Researcher: The target is UPF0738 protein D0469_13030, from Bacillaceae: MKQKVTIAKAEWRGSELALVPGNETDLSVLKPKGQLLVDSDGLSFIYITEDDEDYIYISLPEAIWPELNVALRENSSVVAVSGGTQLELIGIHSELEYLIENIKGNGNYGEELVKRVEEIFFAESEF

The starting binder is this nanobody: DVQLVESGGGLVQPGGSLRLSCAASGFTSGNNQLGWFRQAPGKEREFIGTIVIELDFTWYAVSEKGRFTISRDNSKNTLYLQMNSLRPEDTAVYYCARSEFYDIVGGADYWGQGTLVTVSS

Backbone model:
Amino acid sequence: MKQKVTIAKAEWRGSELALVPGNETDLSVLKPKGQLLVDSDGLSFIYITEDDEDYIYISLPEAIWPELNVALRENSSVVAVSGGTQLELIGIHSELEYLIENIKGNGNYGEELVKRVEEIFFAESEF
Amino acid sequence: DVQLVESGGGLVQPGGSLRLSCAASGFTSGNNQLGWFRQAPGKEREFIGTIVIELDFTWYAVSEKGRFTISRDNSKNTLYLQMNSLRPEDTAVYYCARSEFYDIVGGADYWGQGTLVTVSS
């Protein structure tokens, strides 16, 4: 079974966005892969990492997307933090920017995912 | 060179099953995604599901959940689409597609020629 780390909350540490997993996780064993995928069923983005044995998926559920949008707009570092360990999510800005543009208006991603992405990442453009 | 060759299409009765194959070659390392799409006459191309080759991560369009299954055979570099409980509205040309850099649903870089599936009594 593939391992998944679900982010439970996002907190600002100065100009850095800290993503906190719901369960304490040793992030020091993870290597970032710089790739962001969609989980339409889970209404989440999946950031890919690996340890020495397997790929480890960091799930970024819609509840933290408003903070991700702020980090994207301000070009703020995004770092997972847990139990004294941390992991910078390298590449997430470019991946997220491209991904949300591809989702916008694209029913192939699923109606609910498209609606949530448009509401959270593109709300200001409606004015 | 990237090559995508679909096969296994044909005529099948409603309620029947069919397995499509996609022989895929010419990949480089990285974020390669293989996926299945279909296009019925007069309709837009519709996403079915995808796999990220190096991560063995798969997901499906919500509308096809439960009837269609994607699998692969790494030793043969082949992607499969198992279709069960087929209905007349599943009649379409089915395409294998590939993306190298970004999420395949947003736009595939390469497409096969397609294989026709007809569901009819």

Which site are we looking at?

Modeller: Numbering each chain sequentially, with no antibody scheme, it spans target strands carrying Leu37, Asp39 and Tyr55, and helices carrying Glu95, Tyr98 and Tyr109. All structures and binding outcomes here are computed, not measured.

Researcher: The starting nanobody has no reliable pose, so its CDR3 Tyr102 has no assignable contacts. Does Y102V weaken binding?

Modeller: Yes, it is predicted to be weaker. The pose stays uncertain, so contacts cannot explain why. The start remains our template, the best design so far.

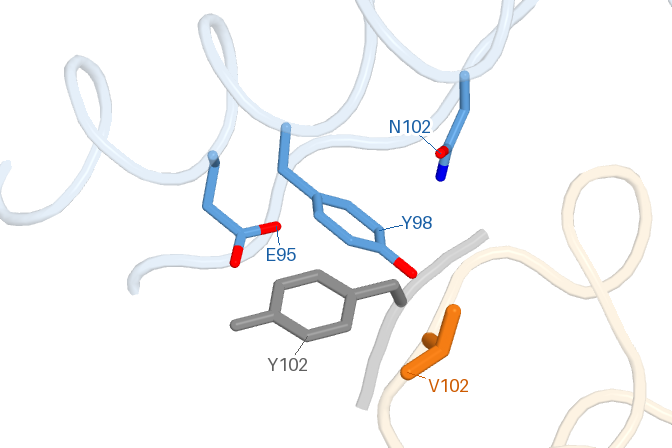
Y102V, with the old side chain gray, the new one orange, and target Glu95, Tyr98 and Asn102 blue. Dashes in these pictures mark polar contacts in a single prediction; some don't hold up in repeat predictions, and the text doesn't count them.

Researcher: Neighbouring Phe101 also lacks defined partners. Would F101R make a stronger or weaker binder?

Modeller: Stronger, by prediction, and it becomes the template. There is now a credible pose, with Arg101 against target Tyr98. Arginine may suit this spot by combining a long packing surface with a charged tip.

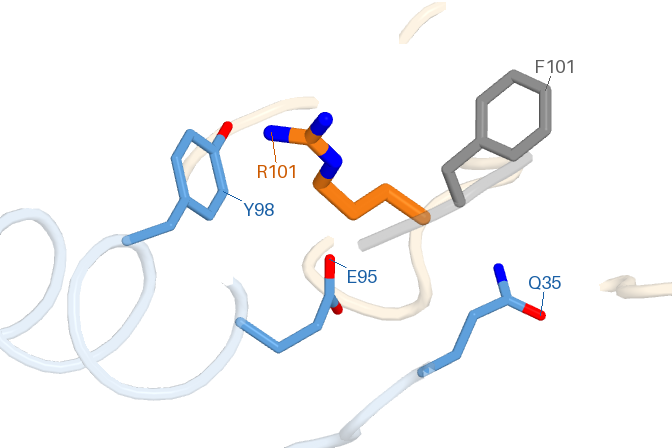
F101R, with the old binder laid onto the new pose, beside target Gln35, Glu95 and Tyr98.

Researcher: The backbone of CDR3 Gly106 hydrogen-bonds to target Tyr109. If I drop G106R, am I missing a better binder?

Modeller: No, predicted binding is about the same, so the template stands. Arg106 hydrogen-bonds to target Tyr98 and touches Asn102, but binder Arg101 loses its Tyr98 contact. Gains and losses may cancel.

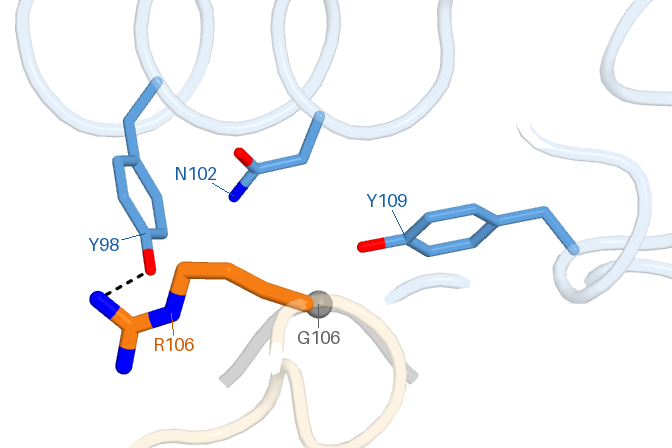
G106R with target Tyr98, Asn102 and Tyr109.

Researcher: In this template, Tyr102 rests against target Leu37 and Ile48. Does Y102N weaken binding?

Modeller: Yes, the model makes it weaker. Asparagine keeps the Leu37 contact but loses Ile48, probably being too short and polar to replace the ring.

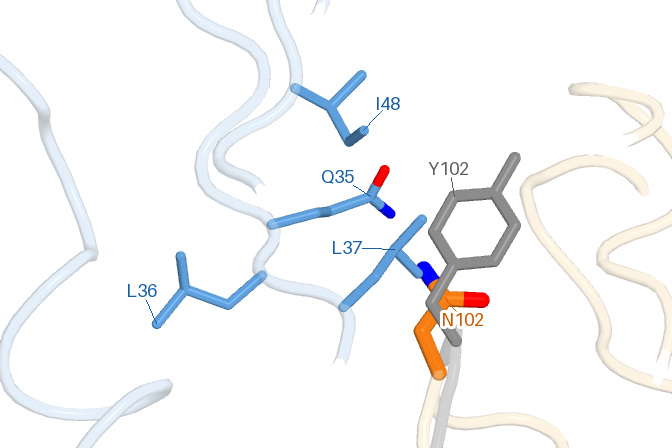
Y102N with target Gln35, Leu37 and Ile48.

Researcher: CDR3 Val105 sits against target Asn108 and Tyr109. Would you call V105Y stronger or weaker?

Modeller: Far weaker in the prediction, and the binder can no longer be placed reliably. A bulky, rigid ring may not fit there.

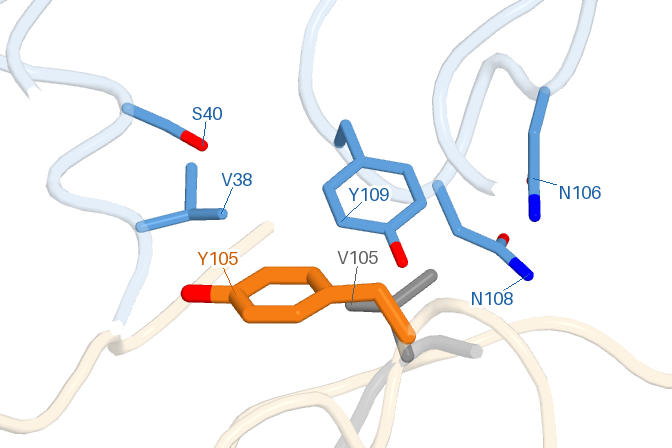
V105Y with target Val38, Asn108 and Tyr109.

Researcher: CDR1 Asn31 hydrogen-bonds to target Gln35. I'm tempted to drop N31L. Would I miss an improvement?

Modeller: Yes, it is predicted to bind better and joins the template. Leu31 lies against target Ile48 and Tyr55. Covering that hydrophobic patch seems to outweigh binder Glu54 losing its contact with Tyr55, and binder Tyr102 losing Ile48.

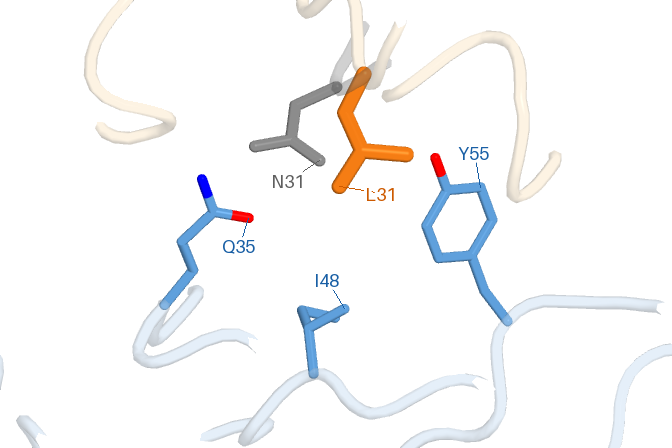
N31L with target Gln35, Ile48 and Tyr55.

Researcher: CDR3 Asp103 touches target Tyr98, Leu99 and Tyr109, and hydrogen-bonds to Asn102 and Tyr109. Is D103R a weaker binder?

Modeller: Yes, it is computed to be far weaker, with no dependable pose. The site probably wants a short hydrogen-bond acceptor, and arginine is a long, positive donor.

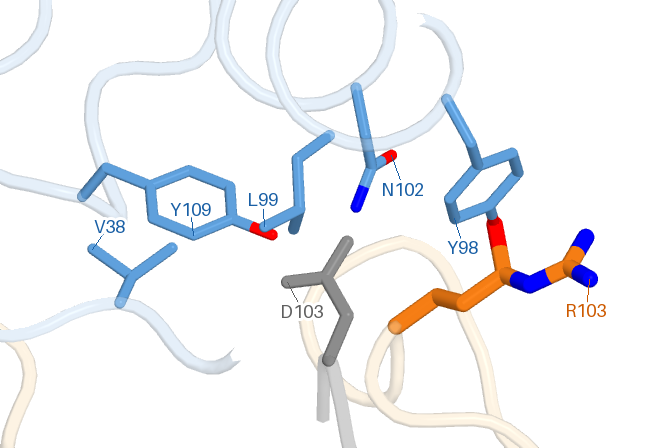
D103R with target Tyr98, Leu99, Asn102 and Tyr109.

Researcher: CDR2 Phe57 covers target Leu37, Val38, Asp39 and Ile46. Stronger or weaker with F57L?

Modeller: Predicted stronger, so it is carried forward. Leu57 touches only target Asp39, and binder Leu55 loses a backbone hydrogen bond to target Tyr57. However, binder Trp59 gains contact with target Asp39 and Asp41, and binder Glu54 regains target Tyr55. The smaller side chain may let its neighbours settle closer.

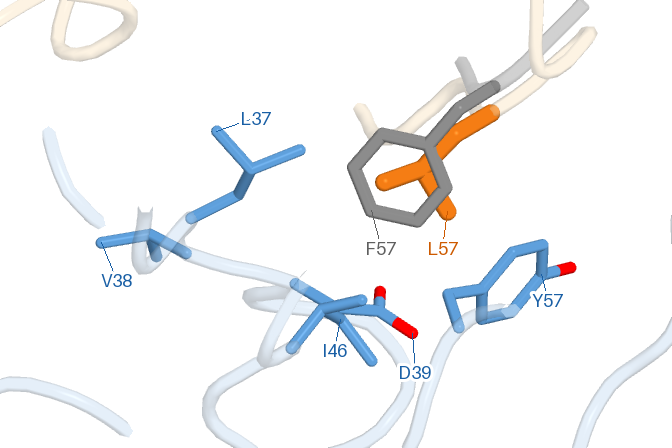
F57L with target Leu37, Val38, Asp39 and Ile46.

Researcher: CDR2 Asp56 touches target Lys2. Would skipping D56I cost me a better binder?

Modeller: No, skip it; predicted binding falls sharply. Ile56 finds no lasting partner, binder Leu55 loses target Tyr55, and binder Trp59 loses its hold on target Val38. Aspartate may support the loop's shape or complement the lysine's charge.

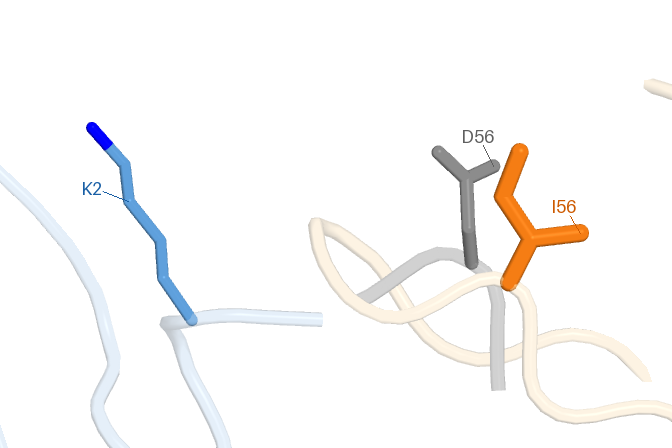
D56I with target Lys2.

Researcher: This round returns to binder Gly106 and its backbone bond to target Tyr109. Does G106S weaken binding?

Modeller: No, it is predicted to be far stronger, and becomes the template. Ser106 hydrogen-bonds to target Tyr109 and touches Asn102. Binder Tyr102 shifts from target Gln35 and Leu37 to Tyr98, which binder Asp103 releases, while binder Gln33 and Leu57 gain target Leu37 and Ile46, respectively. A small polar group seems to fit here more profitably than arginine.

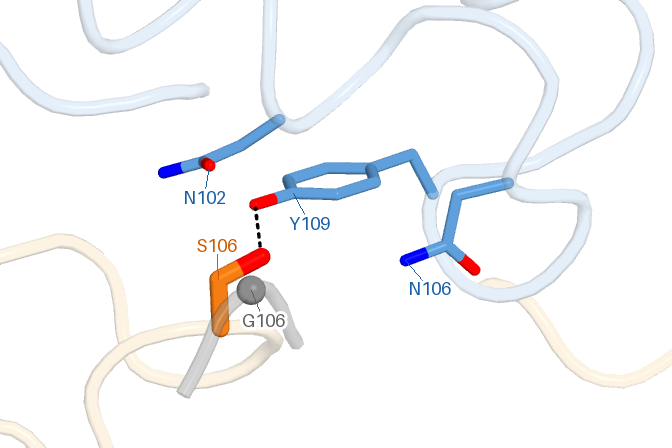
G106S with target Asn102, Asn106 and Tyr109.

Researcher: Binder Leu57 now meets target Asp39 and Ile46. Would L57K be stronger or weaker?

Modeller: Far weaker, as modelled. Lys57 forms a salt bridge with target Asp39 and touches Tyr57, but leaves Ile46, and binder Tyr60 loses its backbone bond to target Asp41. The charge pair apparently cannot repay those losses and the cost of stripping water from lysine.

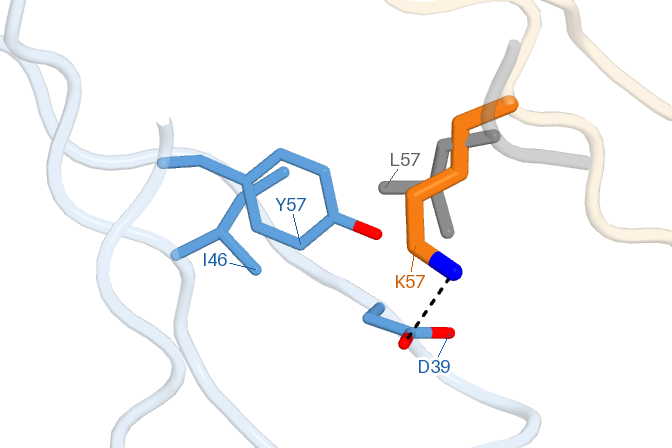
L57K with target Asp39, Ile46 and Tyr57.

Researcher: Binder Tyr102 now leans on target Tyr98. Would leaving out Y102F mean missing a gain?

Modeller: No, leave it out; expected binding declines. Phe102 lies against target Gln35 and Leu37 instead, while binder Gln33 loses Leu37 and binder Arg101 loses its backbone bond to Gln35. With valine and asparagine also worse, both ring and hydroxyl seem to matter.

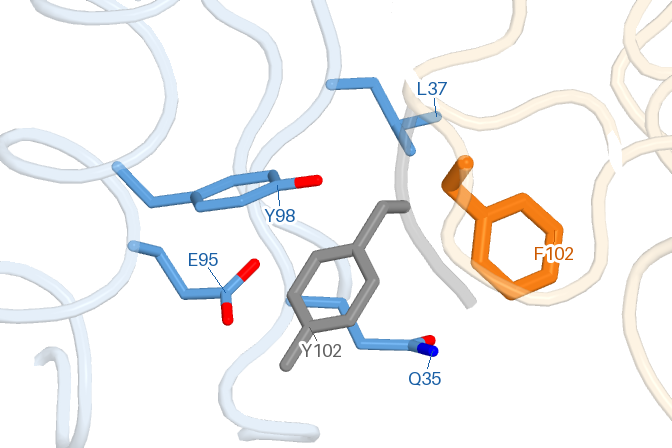
Y102F with target Gln35, Leu37 and Tyr98.

Researcher: CDR2 Trp59 spans target Val38 through Asp41 plus Tyr109, and hydrogen-bonds to the Val38 backbone. Does W59F weaken the binder?

Modeller: Yes, greatly, according to the prediction. Phe59 keeps only target Asp39, and binder Tyr60 loses its bond to target Asp41. Phenylalanine lacks both the breadth of the indole and its NH donor, which likely explains the drop.

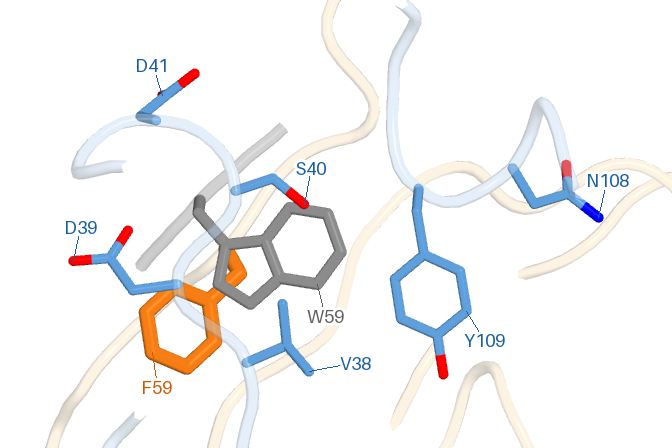
W59F with target Val38, Asp39, Asp41 and Tyr109.

Researcher: CDR1 Gln33 contacts target Leu37. Is Q33Y stronger or weaker?

Modeller: Predicted far weaker. No trustworthy pose remains to show why, though the ring may crowd the interface.

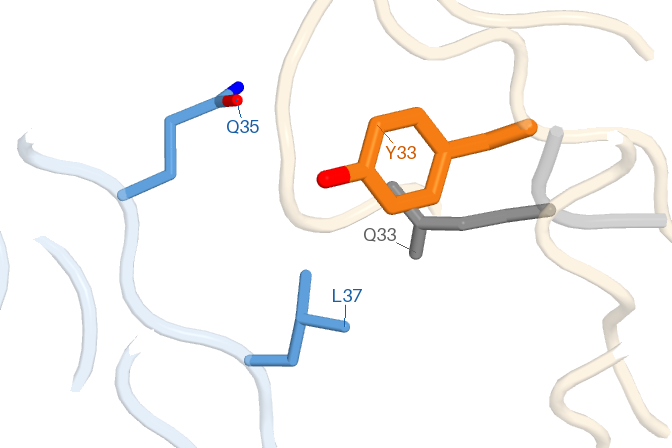
Q33Y with target Gln35 and Leu37.

Researcher: Binder Val105 still touches target Asn108 and Tyr109. If I drop V105R, do I miss a better binder?

Modeller: No, modelled binding is comparable, so valine stays. Arg105 keeps both contacts and adds hydrogen bonds, including to target Ser40 and the Val38 backbone, but binder Trp59 loses its own bond to that backbone. Flexibility may let arginine fit where tyrosine cannot, while merely trading interactions.

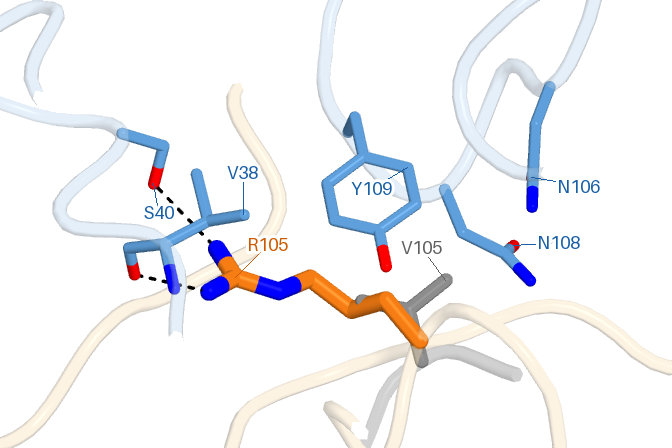
V105R with target Val38, Ser40, Asn108 and Tyr109.

Researcher: Which variant ranks highest overall?

Modeller: N31L/F57L/F101R/G106S, which has a confidently modelled interface and is predicted to bind far better than the start: DVQLVESGGGLVQPGGSLRLSCAASGFTSGLNQLGWFRQAPGKEREFIGTIVIELDLTWYAVSEKGRFTISRDNSKNTLYLQMNSLRPEDTAVYYCARSERYDIVSGADYWGQGTLVTVSS

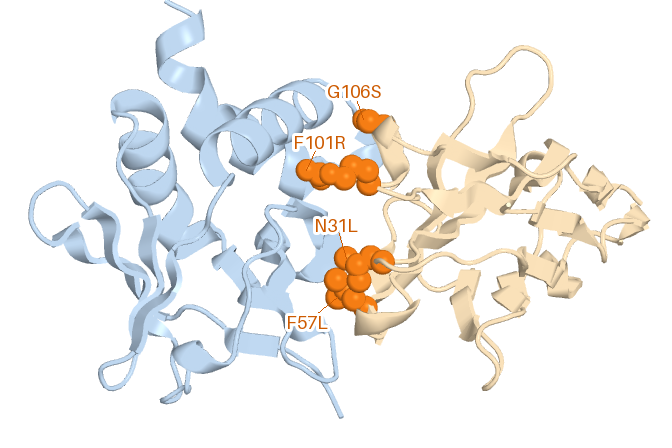
The final complex, with the target pale blue, the binder pale orange and side chains that differ from the start as orange spheres.

Researcher: What does this target want from a binder?

Modeller: Along the target's strands, the predictions favor moderate hydrophobic side chains: binder Leu31 on target Ile48 and Tyr55, and binder Leu57 on target Asp39 and Ile46. They also favor keeping the binder's Gln33, Asp56 and Trp59, whose indole both packs and donates a hydrogen bond.

In CDR3, they favor Arg101, which in the final model forms a salt bridge with target Glu95, and Tyr102 against target Tyr98. Short polar side chains, binder Asp103 and Ser106, hydrogen-bond to target Tyr109, while binder position 105 accepts valine or arginine.

The mutations they disfavor put tyrosine at binder positions 33 or 105, lysine at 57 or arginine at 103, or trim the aromatics at 59 and 102. A new salt bridge or hydrogen bond has to be weighed against what its neighbours give up.